# Tuning an antibody against a histidine kinase domain

The target was the signal transduction histidine kinase dimerisation/phosphoacceptor domain-containing protein from an Acidobacteriota bacterium.

Target sequence: MLQPTSKGMSVDEPTDFRRLFHDLRNHLGVILSNAELLKDRAEKAGDEKVRSRAVQIEEGVFKALATANEIRSNLKTPE

Starting antibody Fv, numbered sequentially along each chain: VH: EVQLVQSGAEVKKPGESLKISCKGSGYPFEYFWIGWVRQMPGKGLEWMGLIEPLESDTEYSPSFQGQVTISADKSITTAYLQWSSLKASDTAMYYCARLLGKKYIIADSWGQGTLVTVSS VL: DIVMTQTPLSSPVTLGQPASISCRSSQSLVDSYGIIALSWLQQRPGQPPRLLIYEASDQYSGVPDRFSGSGAGTDFTLKISRVEAEDVGVYYCMQGLQQPVTFGGGTKVEIK

Structure prediction before any mutation:
């Protein structure tokens, strides 16, 4: 059974995606660091609402990173 | 709570290899950078370099480039500092620290230190 | 490399009196967003460094209110309003703006 090659003849596709995933992780890392600092300020101030918001931001970042890694995995495979 | 636990003190001879460890717990280890700092006896703090454990991206201070290897194994939440051939001048206390920020490095949690003694 | 210069080298202080430590950087530590990449660390005898102040003036959680930081640009100060016996140790300023990260030479605070 023949597999049609879809299309797309971009020669440098893996390099382009690698740079974009690296950049995405860096952006999410900046967000994560700021969420940690917000948690620190909230703890010092006794502000549970702000602390809870910062925790939710962190959880969003973890989910975004996991999704990005799943997308990258699927682009490298199937074989 | 965030903890960094380092491997125990080492007594070595010049020319021997060594790998010391820094195990992080209480936070999602792979998403935060780990820095390494040297303190020679009676001296101040010196930056050695850092690693992002998620992709094992490293950056070294120029003074330490080629002198040590920084690595991590995120599956066991551990960073490493490693020498292929120790010198007497490597005698020092070595600290790991968790880093907040990529552009604005803040070292918010520190390991207890690993004393390395290299003597003939 | 950004050079960090700390004064004094040693600060003997009577219990309950204030202490003041100066740090000067060879270039501005303020980024384009106005963030000041200056931290203060405490190292008690035989202990690892501990974060006291980040971004020049923000106390880290768990740090007593007697520790305060100030400054902008290239001149920074750590103040201890009333020195206690547990404050004995060496204090370092640290810049986190550029790699390599660099530290001041340290200031030893001791009880007179």
């Amino acid at each position: 059974m023949l597999q049609p090659t879809s299309k797309g003849m971009s020669v440098d596709e893996p390099t382009d995606f690698r740079r974009l995933f690296h950049d995405l992780r860096n952006h999410l890392g900046v967000i994560l660091s700021n969420a940690e600092l917000l948690k620190d300020r909230a703890e010092k101030a006794g502000d549970e609402k702000v602390r809870s918001r910062a925790v939710q931001i962190e959880e969003g970042v973890f989910k975004a990173l996991a999704t990005a890694n799943e997308i990258r995995s699927n682009l490298k495979t199937p074989e | 709570e965030v903890q960094l636990v380092q491997s125990g003190a080492e007594v070595k001879k010049p020319g021997e290899s060594l790998k010391i460890s820094c195990k992080g717990s209480g936070y999602p280890f792979e998403y935060f950078w780990i820095g390494w700092v040297r303190q020679m006896p009676g001296k101040g703090l010196e930056w050695m370099g850092l690693i992002e454990p998620l992709e094992s991206d490293t950056e070294y201070s120029p003074s330490f480039q080629g002198q040590v290897t920084i690595s991590a194994d995120k599956s066991i939440t551990t960073a490493y500092l490693q020498w292929s051939s120790l010198k007497a001048s490597d005698t020092a206390m070595y600290y790991c620290a968790r880093l907040l920020g990529k552009k604005y490095i803040i070292a918010d949690s520190w390991g207890q230190g690993t004393l390395v003694t290299v003597s003939s | 490399d950004i050079v960090m210069t700390q004064t004094p080298l040693s600060s003997p202080v009577t219990l309950g009196q204030p202490a003041s430590i100066s740090c000067r950087s060879s270039q501005s530590l303020v980024d384009s967003y106005g963030i000041i990449a200056l931290s203060w660390l405490q190292q008690r005898p035989g202990q690892p460094p501990r974060l006291l102040i980040y971004e020049a003036s923000d106390q880290y959680s768990g740090v007593p209110d007697r520790f305060s930081g100030s400054g902008a640009g290239t001149d920074f100060t750590l103040k201890i309003s009333r020195v206690e016996a547990e404050d004995v140790g060496v204090y370092y300023c640290m810049q986190g703006l550029q790699q390599p990260v660099t530290f001041g030479g340290g200031t030893k605070v001791e009880i007179k």

Every structure here, like every gain, loss or tie in binding, was computed rather than measured.

## The hydrophobic patch and the loops around it

The first variant put leucine in place of heavy-chain Tyr31 and phenylalanine in place of light-chain Glu55. Its engagement with the target was predicted to fade. Tyr31, in CDR-H1, had rested against the target's hydrophobic Leu32, Phe62 and Leu65, while Glu55, in CDR-L2, only grazed the target's Leu37. The variant could not be placed reliably, and either swap could have been responsible.

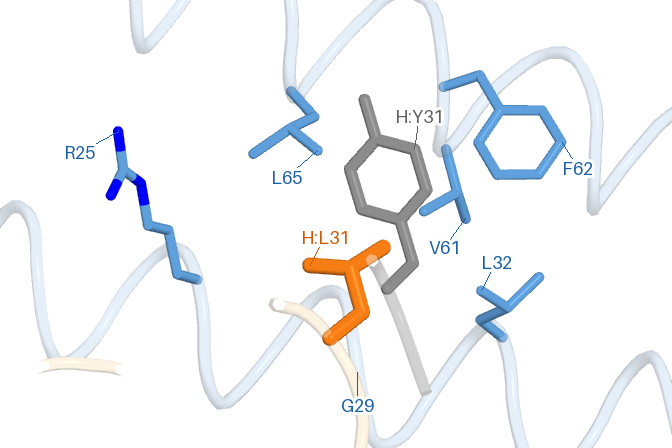
Leucine in place of heavy-chain Tyr31 near the target's Leu32, Phe62 and Leu65, with the old side chain gray, the new one orange and target residues blue. Each close-up shows one of several predicted models, with close polar atoms joined by dashes; a bond that most other predictions lack is treated as absent in the text.

Isoleucine in place of light-chain Glu55, on its own, showed poorer predicted binding. A greasy side chain might seem a natural neighbor for the target's Leu37, but no convincing complex emerged. The glutamate's faint contact did not explain the loss.

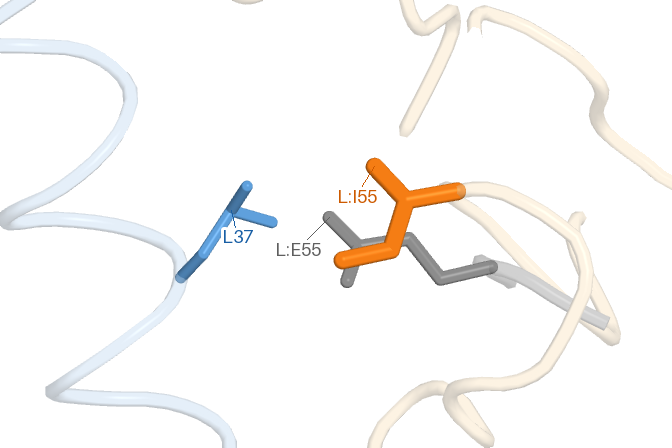
Isoleucine in place of light-chain Glu55, beside the target's Leu37.

With glutamine in place of heavy-chain Phe32 and tyrosine in place of heavy-chain Glu55, the modelled interface became weaker. Phe32 had lain against the target's Leu32 and Glu36, and Glu55, in CDR-H2, had formed salt bridges with its Arg25 and Arg72. The binding geometry became uncertain, and the cost of losing the ring could not be separated from that of losing the charge.

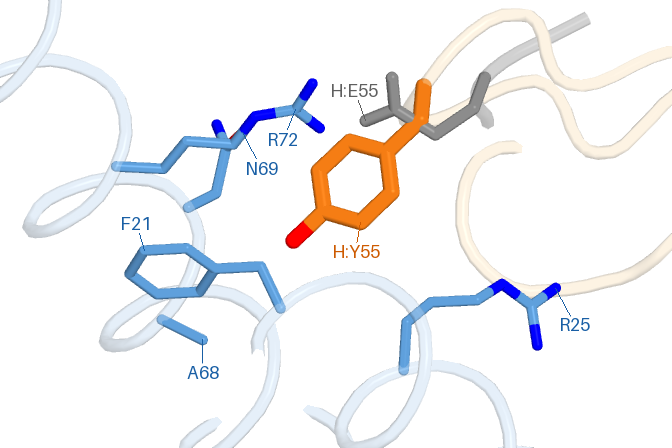
Tyrosine in place of heavy-chain Glu55, near the target's Phe21, Arg25 and Arg72.

## Along the helix from Leu32 to Arg41 of the target

Given glutamate in place of light-chain Tyr60, predicted binding dropped. This CDR-L2 tyrosine had leaned on the target's Asp40. The variant had no dependable structure, but repulsion between two neighboring acids was a plausible cause.

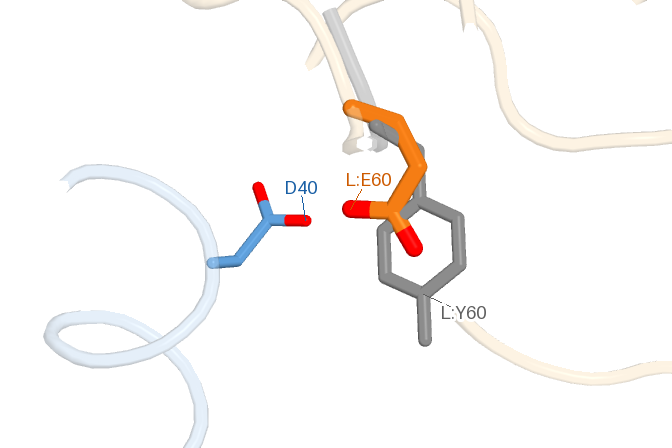
Glutamate in place of light-chain Tyr60, beside the target's Asp40.

With glutamate in place of light-chain Asp58, the antibody was expected to be an essentially unchanged partner. Both acids formed a salt bridge from CDR-L2 to the target's Arg41, suggesting that the pairing could absorb an extra carbon of length. The parent sequence, meaning the best so far, kept its aspartate.

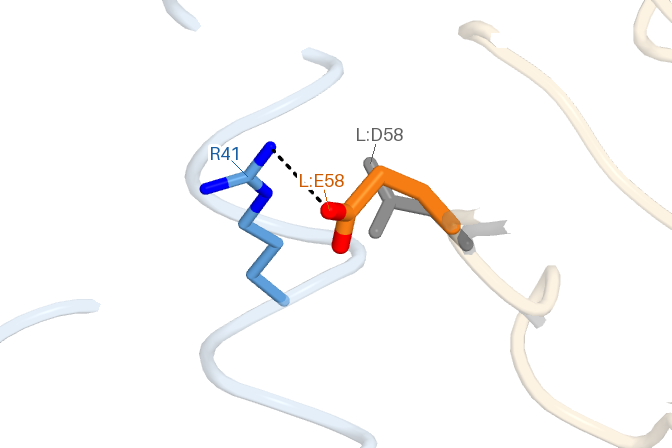
Glutamate in place of light-chain Asp58, beside the target's Arg41.

Glycine in place of heavy-chain Arg98 made the computed engagement fade. The arginine, at the base of CDR-H3, had formed a salt bridge with the target's Glu36, and the variant found no clear seat. Glycine removes both charge and bulk and loosens the backbone, any of which may have mattered.

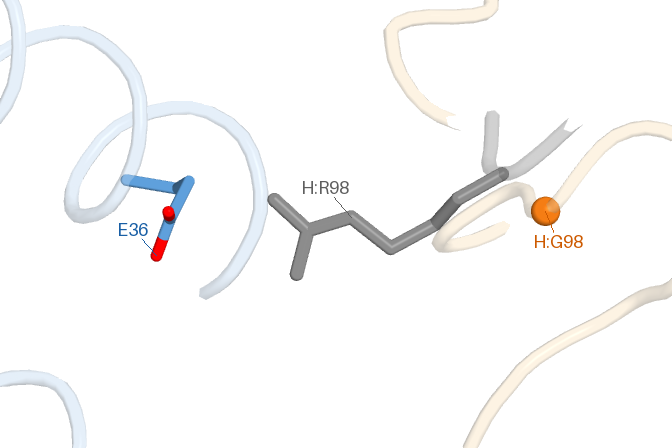
Glycine in place of heavy-chain Arg98, near the target's Glu36.

The variant with glutamate in place of heavy-chain Tyr31 showed poorer modelled binding. Its position on the target was unresolved. The target's Leu32, Phe62 and Leu65, which had accommodated an aromatic ring, probably offered a carboxylate little in return for shedding its water.

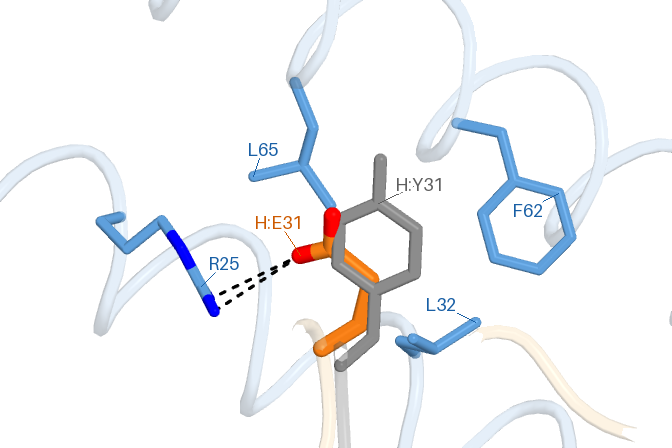
Glutamate in place of heavy-chain Tyr31, near the target's Leu32, Phe62 and Leu65.

With lysine in place of heavy-chain Arg98, the predicted interface became neither stronger nor weaker, and arginine stayed. The salt bridge to the target's Glu36 dwindled to a glancing contact. Set beside the glycine result, this suggested that a long, positive side chain mattered more than the exact pairing.

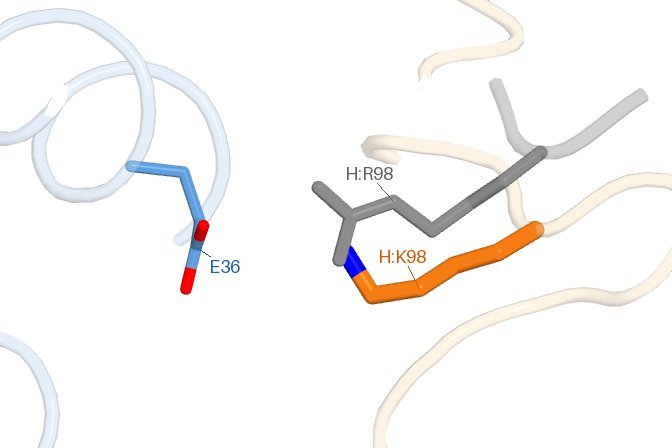
Lysine in place of heavy-chain Arg98, near the target's Glu36.

## Aromatic contacts on both chains

Computed binding dropped with phenylalanine in place of light-chain Tyr54. This framework tyrosine had pressed against the target's Leu37 and hydrogen-bonded to its Asp40. Removing just the hydroxyl left no trustworthy complex, which pointed to the importance of that hydrogen bond.

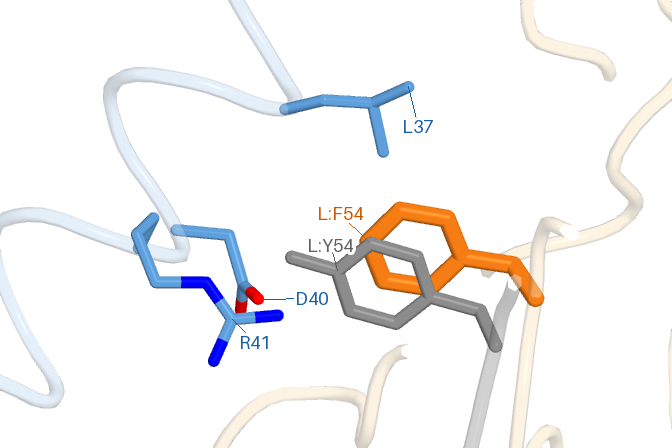
Phenylalanine in place of light-chain Tyr54, near the target's Leu37, Asp40 and Arg41.

Isoleucine in place of heavy-chain Tyr31, together with threonine in place of heavy-chain Ile106, was predicted to make a looser partner. Tyr31 had covered the hydrophobic patch, and Ile106, in CDR-H3, had touched the target's Leu37. Both swaps trimmed nonpolar surface, but neither could be singled out, and the new contacts remained uncertain.

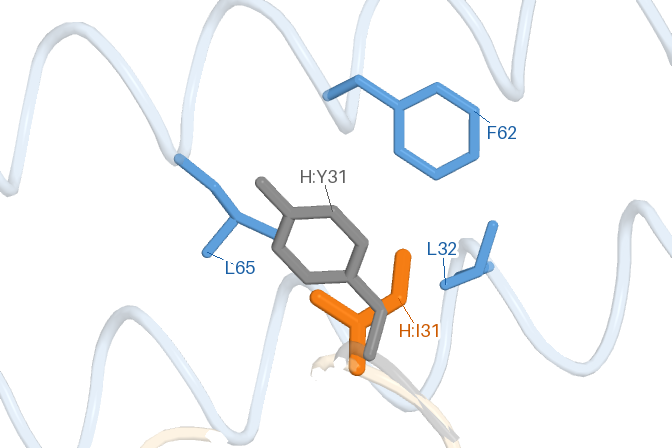
Isoleucine in place of heavy-chain Tyr31, overlaid on the parent's pose near the target's Leu32, Phe62 and Leu65.

Another variant combined phenylalanine in place of heavy-chain Tyr31 with leucine in place of light-chain Gln59. Its modelled engagement remained steady, and neither swap was kept. Phenylalanine held on to the target's Phe62 and Leu65, though not Leu32, hinting that a ring supplied most of what position 31 needed. In CDR-L2, Gln59 had both touched and hydrogen-bonded to the target's Lys44, whereas leucine made only a backbone hydrogen bond.

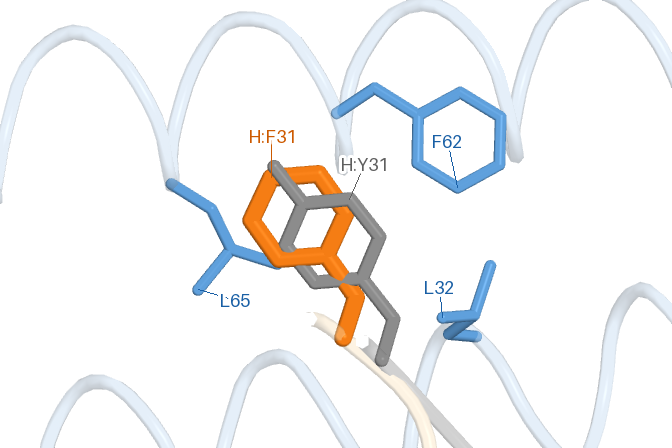
Phenylalanine in place of heavy-chain Tyr31, near the target's Leu32, Phe62 and Leu65.

Asparagine in place of light-chain Tyr54 showed poorer predicted binding, with no well-defined complex. Asparagine can form hydrogen bonds, but it was probably too short to reach the target's Asp40 and cover Leu37 as tyrosine had.

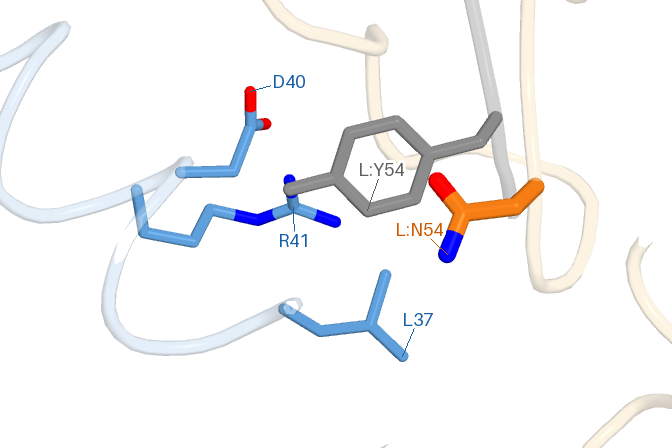
Asparagine in place of light-chain Tyr54, near the target's Leu37, Asp40 and Arg41.

## The heavy chain around the target's Arg25

With glutamine in place of heavy-chain Leu54, the computed interface was about as strong as before, and leucine stayed. Both side chains lay against the target's Arg25, so this CDR-H2 site seemed to tolerate a polar residue of similar size.

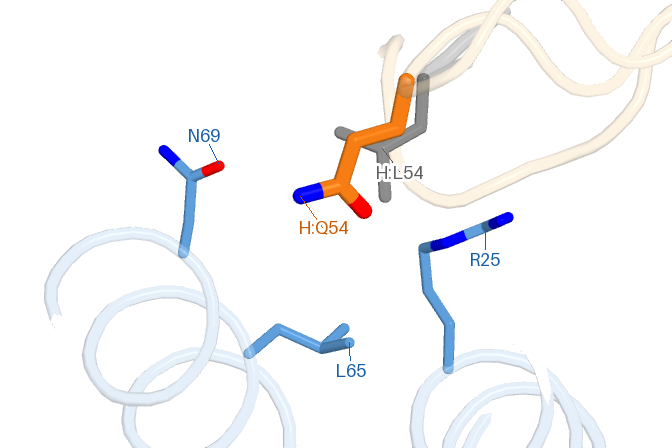
Glutamine in place of heavy-chain Leu54, near the target's Arg25, Leu65 and Asn69.

Given aspartate in place of heavy-chain Glu52 and arginine in place of heavy-chain Lys102, predicted binding rose. In CDR-H2, Glu52 had formed a salt bridge with the target's Arg25, while the shorter aspartate made no consistent contact. In CDR-H3, Lys102 had touched and hydrogen-bonded to the target's Asn26, while arginine settled against its Gly29. These contacts did not explain the gain, and neither swap was tested alone. Both entered the parent sequence.

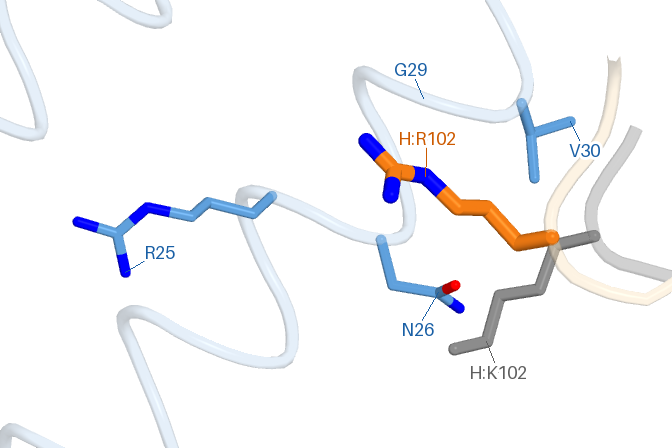
Arginine in place of heavy-chain Lys102, near the target's Asn26, Gly29 and Val30.

Lysine in place of heavy-chain Glu55 was expected to make this new parent a looser partner. The glutamate had lain along the target's Arg25 and formed a salt bridge with it. The variant could not be positioned with confidence, plausibly because attraction had turned into repulsion.

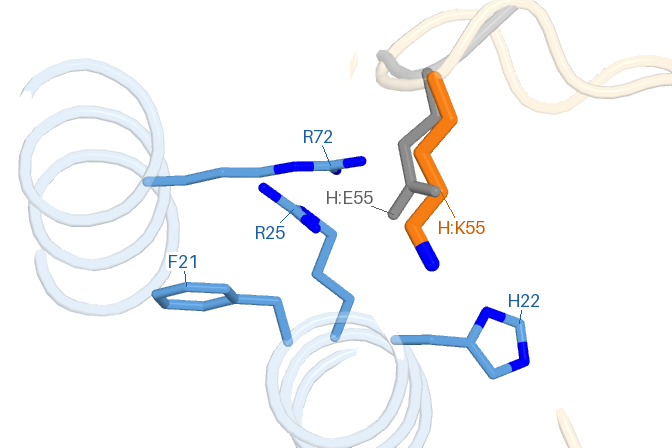
Lysine in place of heavy-chain Glu55, overlaid on the parent's pose near the target's His22, Arg25 and Arg72.

With tyrosine in place of heavy-chain Trp33, predicted engagement intensified greatly. The CDR-H1 tryptophan had made no lasting contact, whereas tyrosine both rested against the target's Arg25 and hydrogen-bonded to it.

Other contacts shifted too. Heavy-chain Leu54 gained packing with the target's Asn69 and a backbone hydrogen bond to its Arg72, and heavy-chain Glu55 gained a hydrogen bond to the target's His22. Heavy-chain Gly101 lost its backbone hydrogen bond to the target's Ser33. The smaller ring may have let CDR-H2 settle closer, and Tyr33 joined the parent sequence.

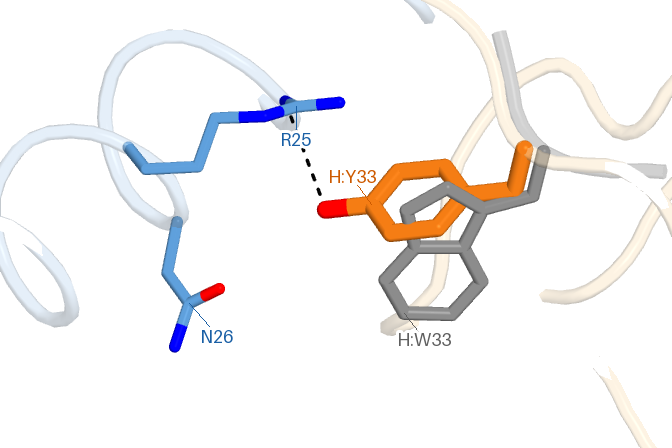
Tyrosine in place of heavy-chain Trp33, beside the target's Arg25 and Asn26.

## The light chain at the target's Asp40

The variant with lysine in place of light-chain Tyr60 showed better predicted binding and was kept. Lysine preserved the packing against the target's Asp40 and added a salt bridge to it, while light-chain Asp58 gained packing with the target's Arg41. Since glutamate had fared worse here, complementary charge seemed to count for more than the ring.

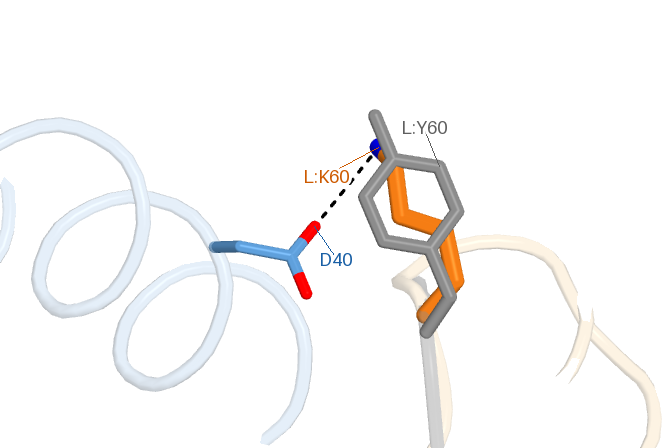
Lysine in place of light-chain Tyr60, beside the target's Asp40.

## The whole interface

The best design carried heavy-chain Tyr33, Asp52 and Arg102 and light-chain Lys60. It was predicted to bind far better than the start, through a confidently modelled interface. In that complex, Asp52 did form a salt bridge with the target's Arg25, while Arg102 had no persistent contact.

Final sequence: VH: EVQLVQSGAEVKKPGESLKISCKGSGYPFEYFYIGWVRQMPGKGLEWMGLIDPLESDTEYSPSFQGQVTISADKSITTAYLQWSSLKASDTAMYYCARLLGRKYIIADSWGQGTLVTVSS VL: DIVMTQTPLSSPVTLGQPASISCRSSQSLVDSYGIIALSWLQQRPGQPPRLLIYEASDQKSGVPDRFSGSGAGTDFTLKISRVEAEDVGVYYCMQGLQQPVTFGGGTKVEIK

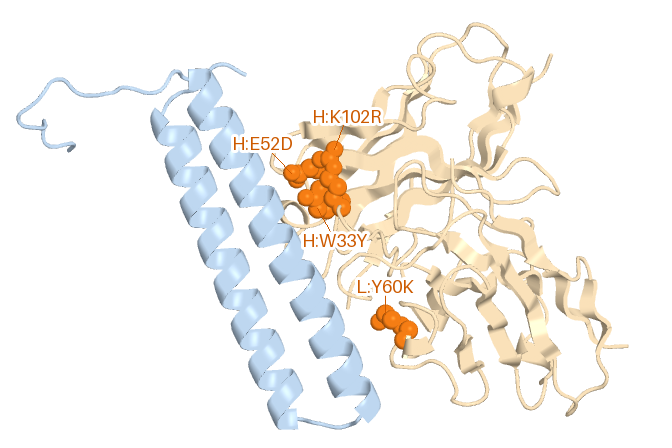
The final complex, with the target pale blue, the antibody pale orange and the side chains that differ from the start as orange spheres.

On the heavy chain, the predictions favored aromatic rings at positions 31 and 32, over the target's Leu32, Phe62 and Leu65. Around the target's Arg25 they favored tyrosine at 33, the largest single gain, with acids at 52 and 55 and leucine or glutamine at 54. Arginine at 102 was supported only together with aspartate at 52. Position 98, near the target's Glu36, accepted arginine or lysine.

On the light chain, they favored tyrosine at 54, with its ring on the target's Leu37 and its hydroxyl available to Asp40. They also favored matched charges, with lysine at 60 facing the target's Asp40 and either acid at 58 facing its Arg41.

The predictions argued against putting like charges together, as with lysine at heavy-chain 55 or glutamate at light-chain 60. They also disfavored an acid at heavy-chain 31, glycine at heavy-chain 98, isoleucine at light-chain 55, and even the loss of a single hydroxyl from light-chain Tyr54.